The target, a DUF2487 family protein from Bacillaceae: MKWTTSHIDTYLNAKEYVDTAIIPLIPIEWRSDLKGKVSMAEFTTLIVEELERQFKGRVFQILPFTYLSEESEEERVARLKKWDQHLYSGGFKHVVYITADGEWKKVEKELPDMLIWLPSLSLENMDESYAKEIIGQQMKQLLPLITNKWQEEPQEREI

The starting binder, a nanobody: QVQLVESGGGSAQPGGSLRLSCAVSGSNDGIIIVGWFRQAPGKQRELVARISSSGGDINYADSVKGRFTISRDNGWNTVYLQSNSLKPEDSAVYYCNVLRDDDDEDLFKIYWGQGTQVTVSS

Computed backbone of the complex, before any changes:
């Protein structure tokens, strides 16, 4: 399910099914490598959209968690933990963070739940069928990670 | 449109078994998830078990794990809940529920059955 008015009424009537939140982690930097940051955001968005499509009825695609490149790791992790706690309090048992920003791997052990990092691939100048094939190959690796997570006990949160 | 009819409810003794069935009629294409819910008097509805259309997402409430099994036939004509080792706490009205993608990738619909009573003697 997605953050739209067309999905929200169904979500409210199907909350018991929807126990997994997906949060895209997207950096913003205007001073340098703007094109690279835009490409990273597009790639991350396509991955999250396809993951929601593959797992319709259990997954909620949350709005992106955005951050300035100048924010410290400590500040980002603290803010993300507040988002995670809010979603957990709302009934989500699983929260999956998806990003193409490799800086998150440095703090992966501090995160409340699962981080999935993917190297960004530029989709610029790809035809649509080839881009769809590339996204499909990423899904073959990602889908087992999510289904295996669902077979394990949920990560507990400190109240 | 989808129509759901539950059956197989009734009375059981503690440690007994019941097999609940949900007959699914109408347009069965676009089914995403089928779930079994239950509601005891004065309590909120709870999800007991779910099965995805892919068959890869089967999940149970902690209170029924190892005792209940959800399954379906290949055509989604019937969804079953095999309820073993029944306890007085399992007494409730059991509802079948379907989440369906109706002709639009951005539109979902929910369908409920009328329910079937399960009563386990204390």
């Amino acid at each position: 399910m997605k953050w739209t008015t067309s999905h929200i009424d169904t979500y409210l009537n199907a909350k018991e099914y929807v126990d997994t939140a997906i949060i895209p982690l997207i950096p913003i930097e205007w001073r340098s490598d703007l094109k690279g940051k835009v490409s990273m955001a597009e790639f991350t968005t396509l991955i999250v959209e396809e993951l929601e499509r593959q797992f319709k009825g259990r997954v909620f695609q949350i709005l992106p968690f955005t951050y300035l490149s100048e924010e410290s790791e400590e500040e980002r992790v603290a803010r993300l933990k507040k988002w995670d706690q809010h979603l957990y309090s709302g009934g989500f048992k699983h929260v999956v963070y998806i990003t193409a920003d490799g800086e998150w791997k440095k703090v992966e052990k501090e995160l409340p739940d699962m981080l999935i990092w993917l190297p960004s691939l530029s989709l610029e100048n790809m035809d649509e069928s080839y881009a769809k094939e590339i996204i499909g190959q990423q899904m073959k690796q990602l889908l087992p990670l999510i289904t295996n997570k669902w077979q394990e006990e949920p990560q507990e949160r400190e109240i | 449109q989808v129509q759901l009819v539950e059956s197989g409810g009734g009375s059981a003794q503690p440690g007994g078994s019941l097999r609940l069935s949900c007959a699914v009629s109408g347009s069965n294409d676009g089914i995403i998830i089928v779930g079994w819910f239950r509601q005891a008097p004065g309590k909120q509805r709870e999800l007991v078990a779910r099965i995805s259309s892919s068959g890869g997402d089967i999940n149970y409430a902690d209170s029924v794990k190892g005792r209940f099994t959800i399954s379906r036939d290949n055509g989604w004509n019937t969804v079953y809940l095999q309820s073993n080792s029944l306890k007085p706490e399992d007494s409730a009205v059991y509802y079948c529920n379907v989440l369906r993608d109706d002709d639009d990738e951005d539109l979902f619909k929910i369908y409920w059955g009328q329910g079937t009573q399960v009563t386990v003697s204390s």

The site centres on the target's Tyr17, in a loop with Glu16 and Asp19. The nanobody surrounds this ring with Ile33 and Gly35 of CDR1, Arg50 of CDR2, Asn97 of CDR3, and framework residues Phe37 and Leu47. CDR3 also runs along the target's N-terminal stretch, from Met1 to Ala14, and reaches its Lys56, while CDR2 faces its Arg58 and the helix bearing Trp150. Numbering is sequential along each chain and follows no antibody scheme.

All structures and binding changes here are computed predictions, not measurements. Each design adds substitutions to the best so far, called the reference, which is initially the starting binder.

Carrying Ile32Leu, Ser54Ala and Asp57Ile, the binder is predicted to bind about as well as the reference. Leu32 rests on the target's Lys56, as isoleucine does. In CDR2, Ile57 gives up the aspartate's salt bridge to the target's Arg58 and lies against its Thr147 and Trp150, while Ala54 only grazes the target. Nonpolar contact and new hydrogen bonds nearby may offset the lost charge pair. The reference stays.

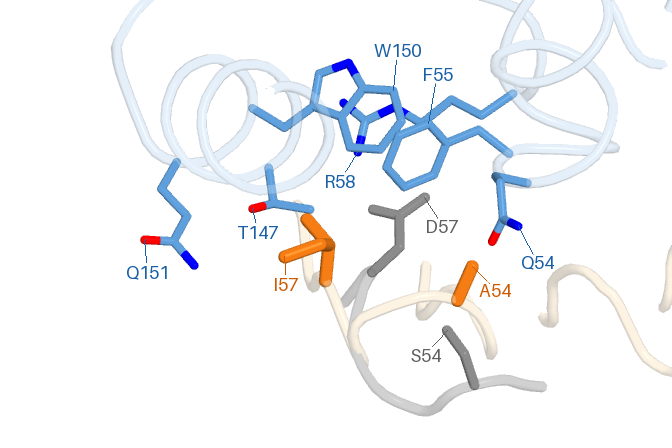
Asp57Ile and Ser54Ala near the target's Phe55, Arg58, Thr147 and Trp150, with old side chains gray, new ones orange and target residues blue. Throughout, dashed lines are the polar contacts of just the one model drawn; a bond that most other predictions lack is treated as absent in the text.

Predicted binding after Ile33Phe and Ser52Met is far worse than that of the reference, and both are dropped. In the reference, Ile33 sits against the target's Tyr17 and Gly57, and Ser52 has no lasting contact. The variant cannot be placed reliably on the target, so contacts offer no explanation.

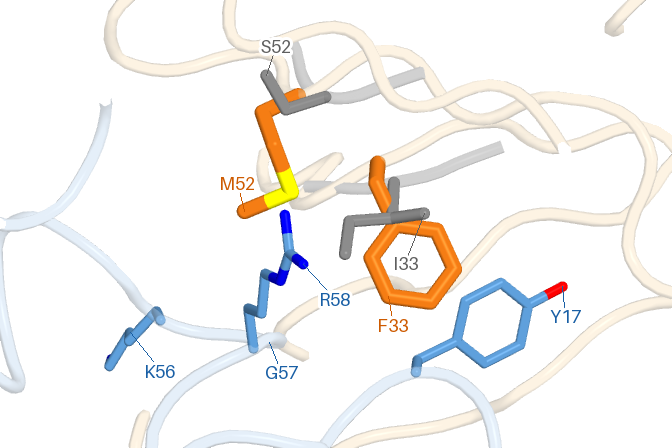
Ile33Phe and Ser52Met near the target's Tyr17, Gly57 and Arg58.

The variant with Ile33Phe, Ser54Ala and Phe108Ala outperforms the reference in predicted binding and takes its place. Phe33 keeps contact with the target's Tyr17 and reaches its Arg58, both suitable partners for an aromatic ring. Ala54 now meets the target's Phe55. In CDR3, Ala108 loses most of phenylalanine's contact with the target's Met1, His7, Thr10 and Lys56, but the binder's Leu107 settles on His7 and its Leu99 on Gly57. Removing bulk may let the loop reseat, though no substitution can be credited alone.

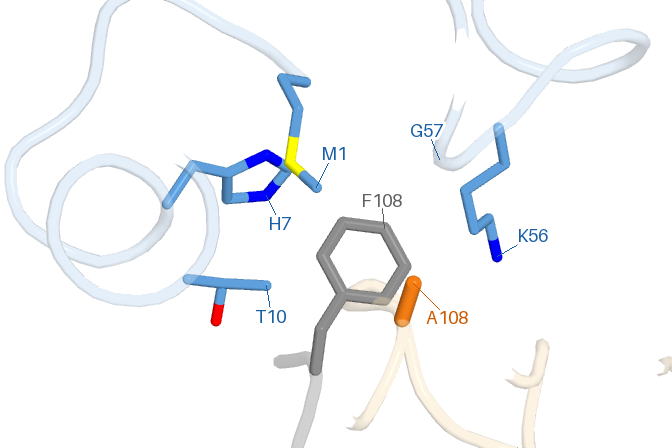
Phe108Ala beside the target's Met1, His7, Thr10 and Lys56.

Computed binding strength for the Ser53Ala and Gly55Tyr variant is higher than for the reference, so both are carried forward. Position 53 has no stable contact before or after. The binder's Gly55 offers only a backbone hydrogen bond to the target's Gln151. Tyr55 keeps this and lays its ring against the target's Phe55, Thr147 and Trp150. Covering that largely nonpolar patch is the likelier source of the gain.

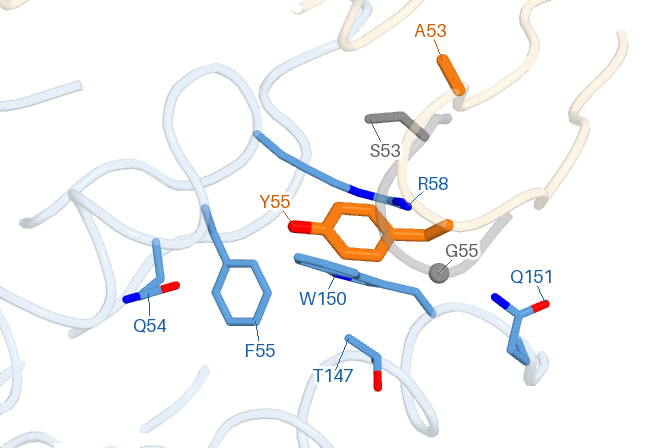
Gly55Tyr and Ser53Ala near the target's Phe55, Thr147, Trp150 and Gln151.

Leu99Pro, Asp102Leu and Leu107Ile add up to a large predicted setback and are discarded. In the reference's CDR3, Leu99 lies on the target's Tyr17 and Gly57, Asp102 brushes its Lys56, and Leu107 contacts its His7. No dependable complex emerges for the variant. Proline restricts the backbone and removes an amide hydrogen, so it may distort the loop, but the other changes could also matter.

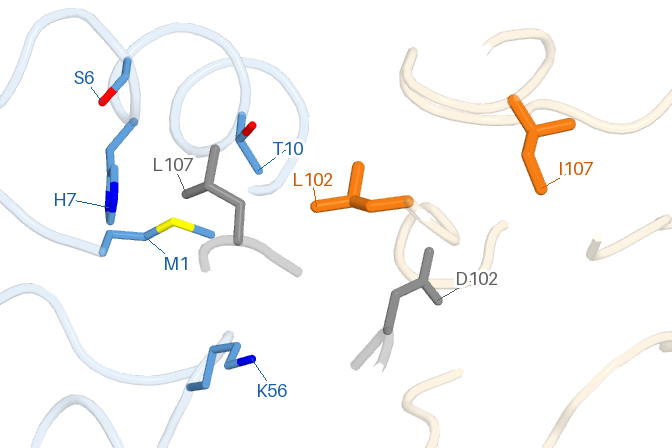
Leu107Ile and Asp102Leu, overlaid on the reference pose, near the target's Ser6, His7 and Lys56.

With Ser52Asp, Ala108Leu and Ile110Asn, modelled recognition of the target is far poorer, and the reference stands. Asp52 turns a faint contact with the target's Arg58 into a salt bridge, and Leu108 reaches its Met1 and Lys56. Asn110 hydrogen-bonds to the backbone of the target's Thr10 and stays on Asn13, but loses isoleucine's contact with Ala14. The binder also loses the Tyr55 hydrogen bond and the Leu107 contact with the target's His7. Polar groups must shed water to bind, so the new bonds may not repay what is lost.

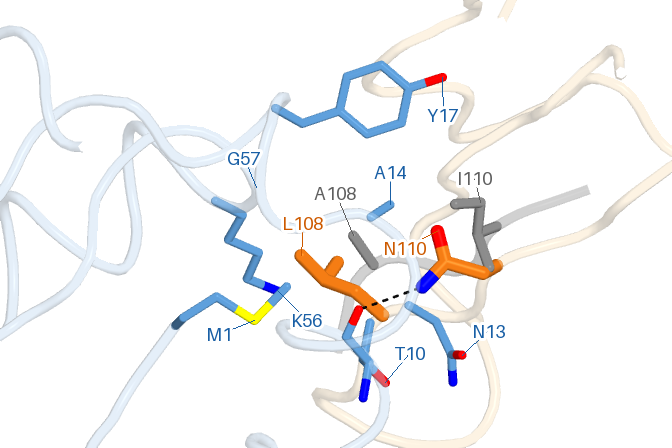
Ala108Leu and Ile110Asn beside the target's Met1, Thr10, Asn13, Ala14 and Lys56.

Carrying Ile32Asn, Asn97Val and Glu105Asp, the binder is predicted to be much weaker than the reference, which is retained. The reference's Asn97 both lies against the target's Tyr17 and hydrogen-bonds to it, and a valine side chain cannot supply that bond. Ile32 only skims the target, and Glu105 has a backbone hydrogen bond to its Lys56. Without a trustworthy structure for the variant, position 97 is only a suspect.

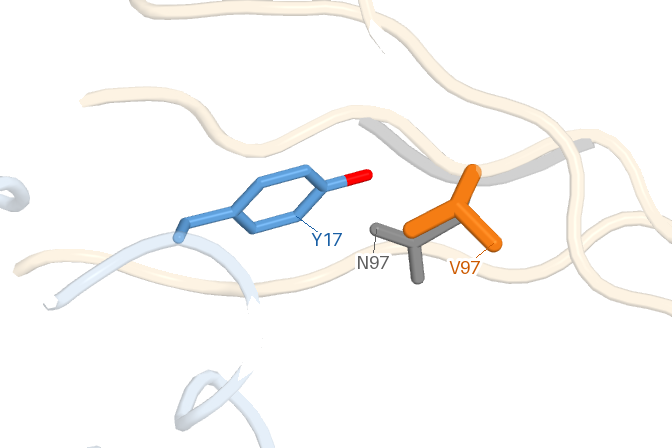
Asn97Val, overlaid on the reference pose, beside the target's Tyr17.

Binding after Val34Tyr and Asn97Phe is expected to be far worse than that of the reference, and neither is kept. The binder's Val34 hardly contacts the target's Tyr17, whereas Asn97 engages it directly. The variant's placement is uncertain, but large rings here could crowd the tyrosine or disturb the nanobody's fold, and phenylalanine lacks asparagine's polar group.

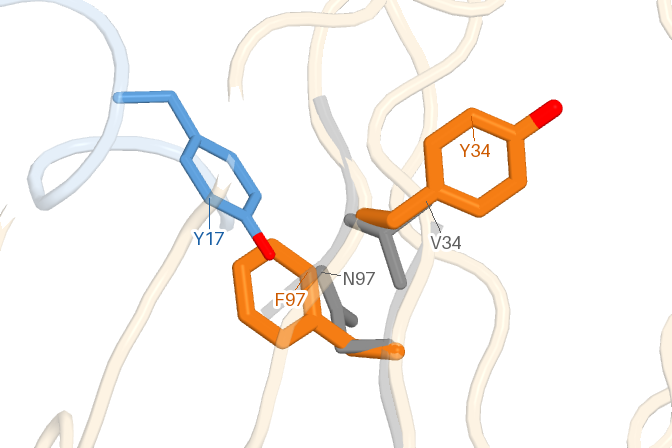
Asn97Phe and Val34Tyr, overlaid on the reference pose, beside the target's Tyr17.

The variant with Ser52Asn, Asn97Gln and Asp101Gly greatly underperforms the reference in predicted binding and is set aside. Again there is no reliable complex. Glutamine keeps the amide but holds it farther out, which may misalign it with the target's Tyr17. However, Gly101 cannot make the aspartate's salt bridge to the target's Lys56, and Asn52 alters a residue beside its Arg58, so amide length is not tested alone.

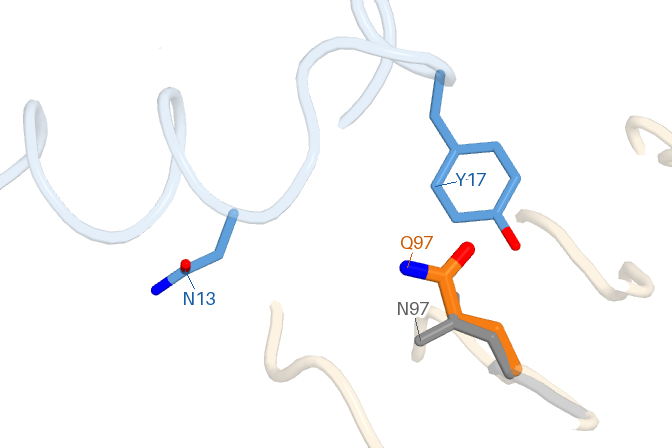
Asn97Gln, overlaid on the reference pose, near the target's Asn13 and Tyr17.

Modelled binding strength with Phe33Met, Leu107Ser and Ala108Tyr is lower than for the reference, which stays. Met33 keeps the target's Tyr17 but loses its Arg58, and Ser107 has little of leucine's contact with its His7. Tyr108 spreads over the target's Met1, Thr10 and Lys56 and hydrogen-bonds to its Glu52, while the binder's Leu99 leaves Gly57 for Met1. Once more, a residue that touches more at position 108 accompanies a poorer prediction, perhaps because it shifts its neighbours.

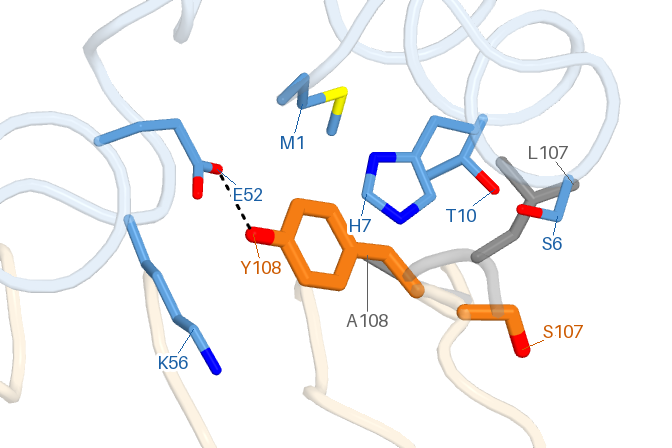
Ala108Tyr and Leu107Ser, with the reference overlaid on the new pose, near the target's Met1, His7, Thr10 and Glu52.

Taken together, Ser52Met and Ile110Thr are a large predicted setback and are not adopted. The reference's Ser52 just reaches the target's Arg58, and Ile110 covers its Asn13 and Ala14. Threonine is branched like isoleucine but smaller and more polar, so it may cover this spot poorly. The variant has no credible binding position with which to check that idea.

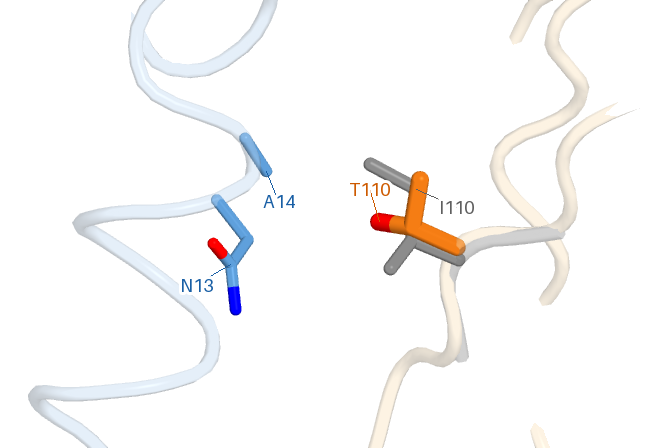
Ile110Thr, overlaid on the reference pose, beside the target's Asn13 and Ala14.

With Ile32Leu, Ser52Met and Asp57Ile, predicted recognition of the target is better, and this design becomes the reference. Leu32 firms up a marginal contact with the target's Lys56. Met52 extends across its Arg58 and Trp150, and Ile57 exchanges the Arg58 salt bridge for contact with Trp150 and Gln151. The binder's Tyr55 loses Trp150 and its hydrogen bond, while Asp106 gains a salt bridge to the target's Lys56. Nonpolar side chains plausibly suit the broad tryptophan face. Each of these substitutions has already appeared in a neutral or much poorer design, so their value seems to depend on the surrounding residues.

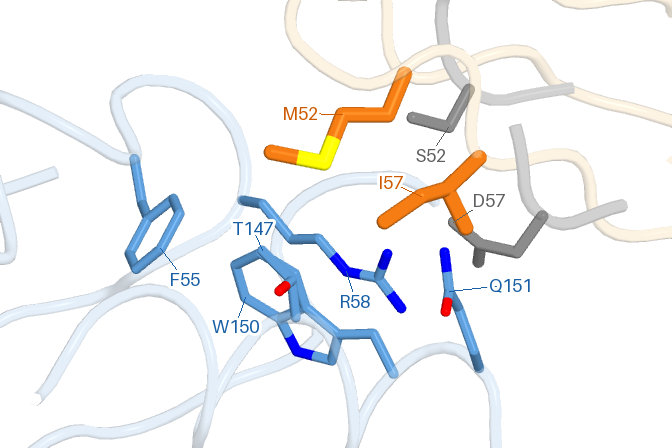
Asp57Ile and Ser52Met beside the target's Arg58, Trp150 and Gln151.

Carrying Leu32Arg, Gly35Val and Ile110Phe, the binder is probably much weaker than the reference, and the prediction yields no dependable complex. Arg32 would bring positive charge to the target's Lys56, where leucine sits. Gly35 hydrogen-bonds to the target's Tyr17 through its backbone, an approach that a side chain might block. Phe110 may be too bulky for the target's Asn13 and Ala14. The reference is unchanged.

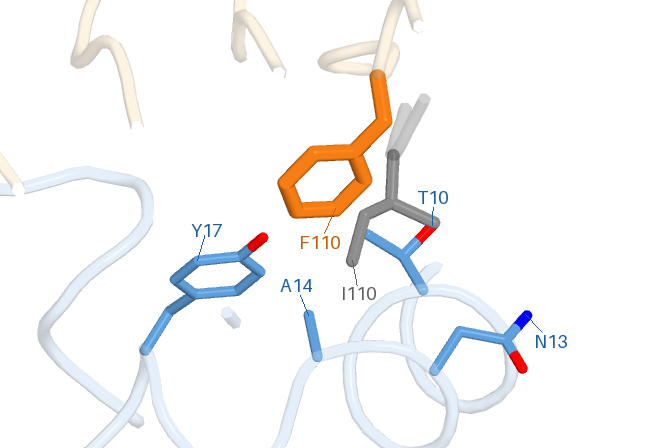
Ile110Phe near the target's Thr10, Asn13, Ala14 and Tyr17.

Computed binding after Gly35Asp, Leu99Glu and Ile110Phe is far worse than that of the reference, so none is carried forward. Asp35 and Glu99 would put negative charges where glycine and leucine meet the target's Tyr17, close in sequence to its acidic Glu16 and Asp19. Burying them could be costly, but the variant's placement is unresolved and Phe110 is again present.

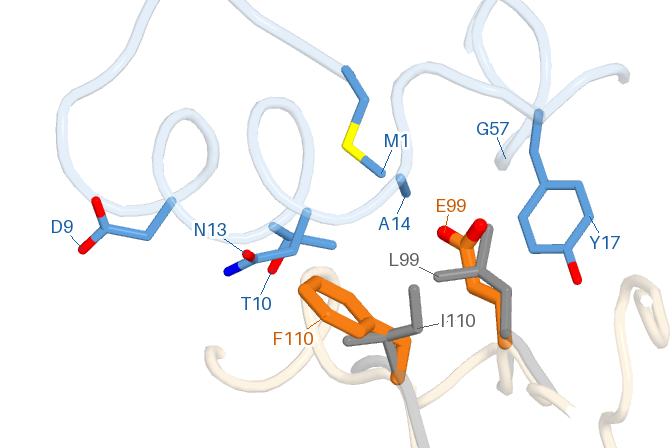
Leu99Glu and Ile110Phe, overlaid on the reference pose, near the target's Asn13, Ala14, Tyr17 and Gly57.

The variant with Tyr55Val, Asn97Ile and Ile110Leu falls far short of the reference in predicted binding and is dropped. Val55 lacks the ring that covers the target's Phe55 and Thr147, Ile97 has no polar group for its Tyr17, and Leu110 changes the shape presented to its Asn13 and Ala14. With no reliable structure, these possible costs cannot be separated.

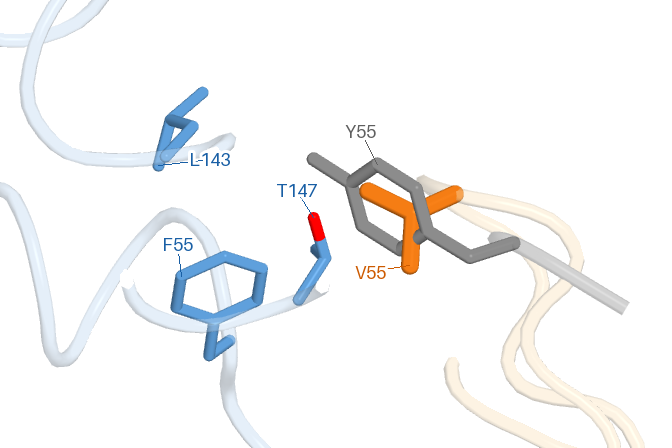
Tyr55Val near the target's Phe55, Leu143 and Thr147.

Expected binding strength with Phe33Leu, Leu99Val and Leu107Val is far lower than for the reference, which remains in place. Each stays nonpolar but shrinks. In the reference, Phe33 spans the target's Tyr17, Gly57 and Arg58, Leu99 meets Tyr17 and Gly57, and Leu107 meets Ser6 and His7. Shorter side chains might leave gaps, although the variant cannot be modelled confidently enough to show them.

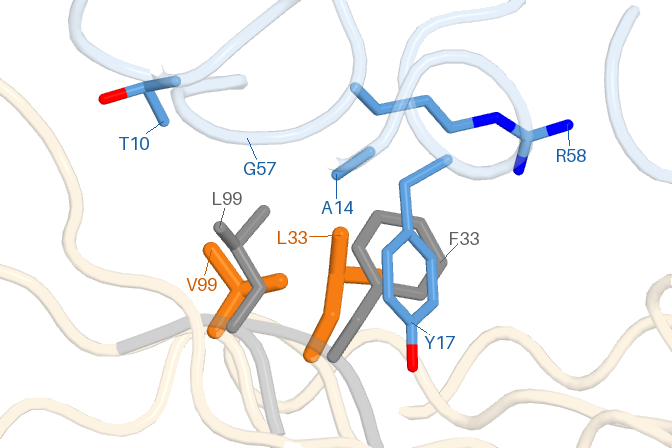
Phe33Leu and Leu99Val near the target's Tyr17, Gly57 and Arg58.

The best design overall carries Ile32Leu, Ile33Phe, Ser52Met, Ser53Ala, Ser54Ala, Gly55Tyr, Asp57Ile and Phe108Ala. It is predicted to bind far better than the starting binder, and its interface is modelled with confidence.

Its sequence: QVQLVESGGGSAQPGGSLRLSCAVSGSNDGILFVGWFRQAPGKQRELVARIMAAYGIINYADSVKGRFTISRDNGWNTVYLQSNSLKPEDSAVYYCNVLRDDDDEDLAKIYWGQGTQVTVSS

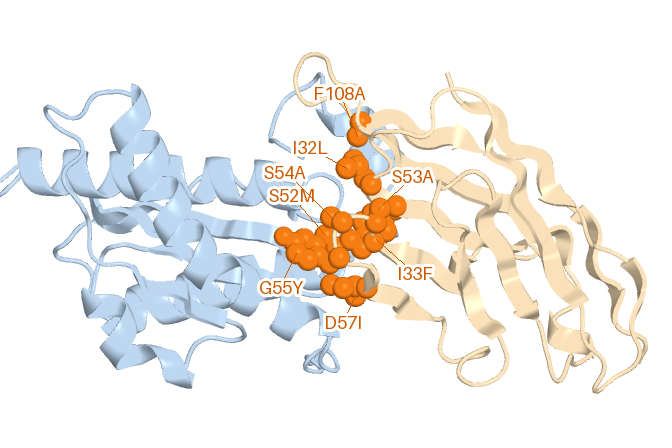
The whole final complex, with the target pale blue, the binder pale orange and side chains that differ from the start as orange spheres.

The predictions favor a binder that closely encloses the target's Tyr17, with an aromatic Phe33, a side-chain-free Gly35, a short polar Asn97 and a nonpolar Leu99, supported by framework Phe37. In CDR2 they favor Met52, Tyr55 and Ile57 over the target's Phe55, Arg58, Thr147 and Trp150, even at the cost of a salt bridge. Leu32 rests on the target's Lys56. Charge pairs persist between the binder's Arg50 and the target's Asp19, and between the binder's Asp101 and Asp106 and the target's Lys56. Along the target's N-terminal stretch, the favored arrangement is Leu107 on Ser6 and His7, a small Ala108 beside Thr10, and Ile110 on Asn13 and Ala14.

The predictions argue against adding bulk at binder position 108, introducing charge around the target's Tyr17, or replacing the binder's Gly35, Asn97, Leu99 or Ile110. Every design that changes one of those four residues fares far worse, though always alongside other substitutions, so the caution is firmer for the group than for any one position.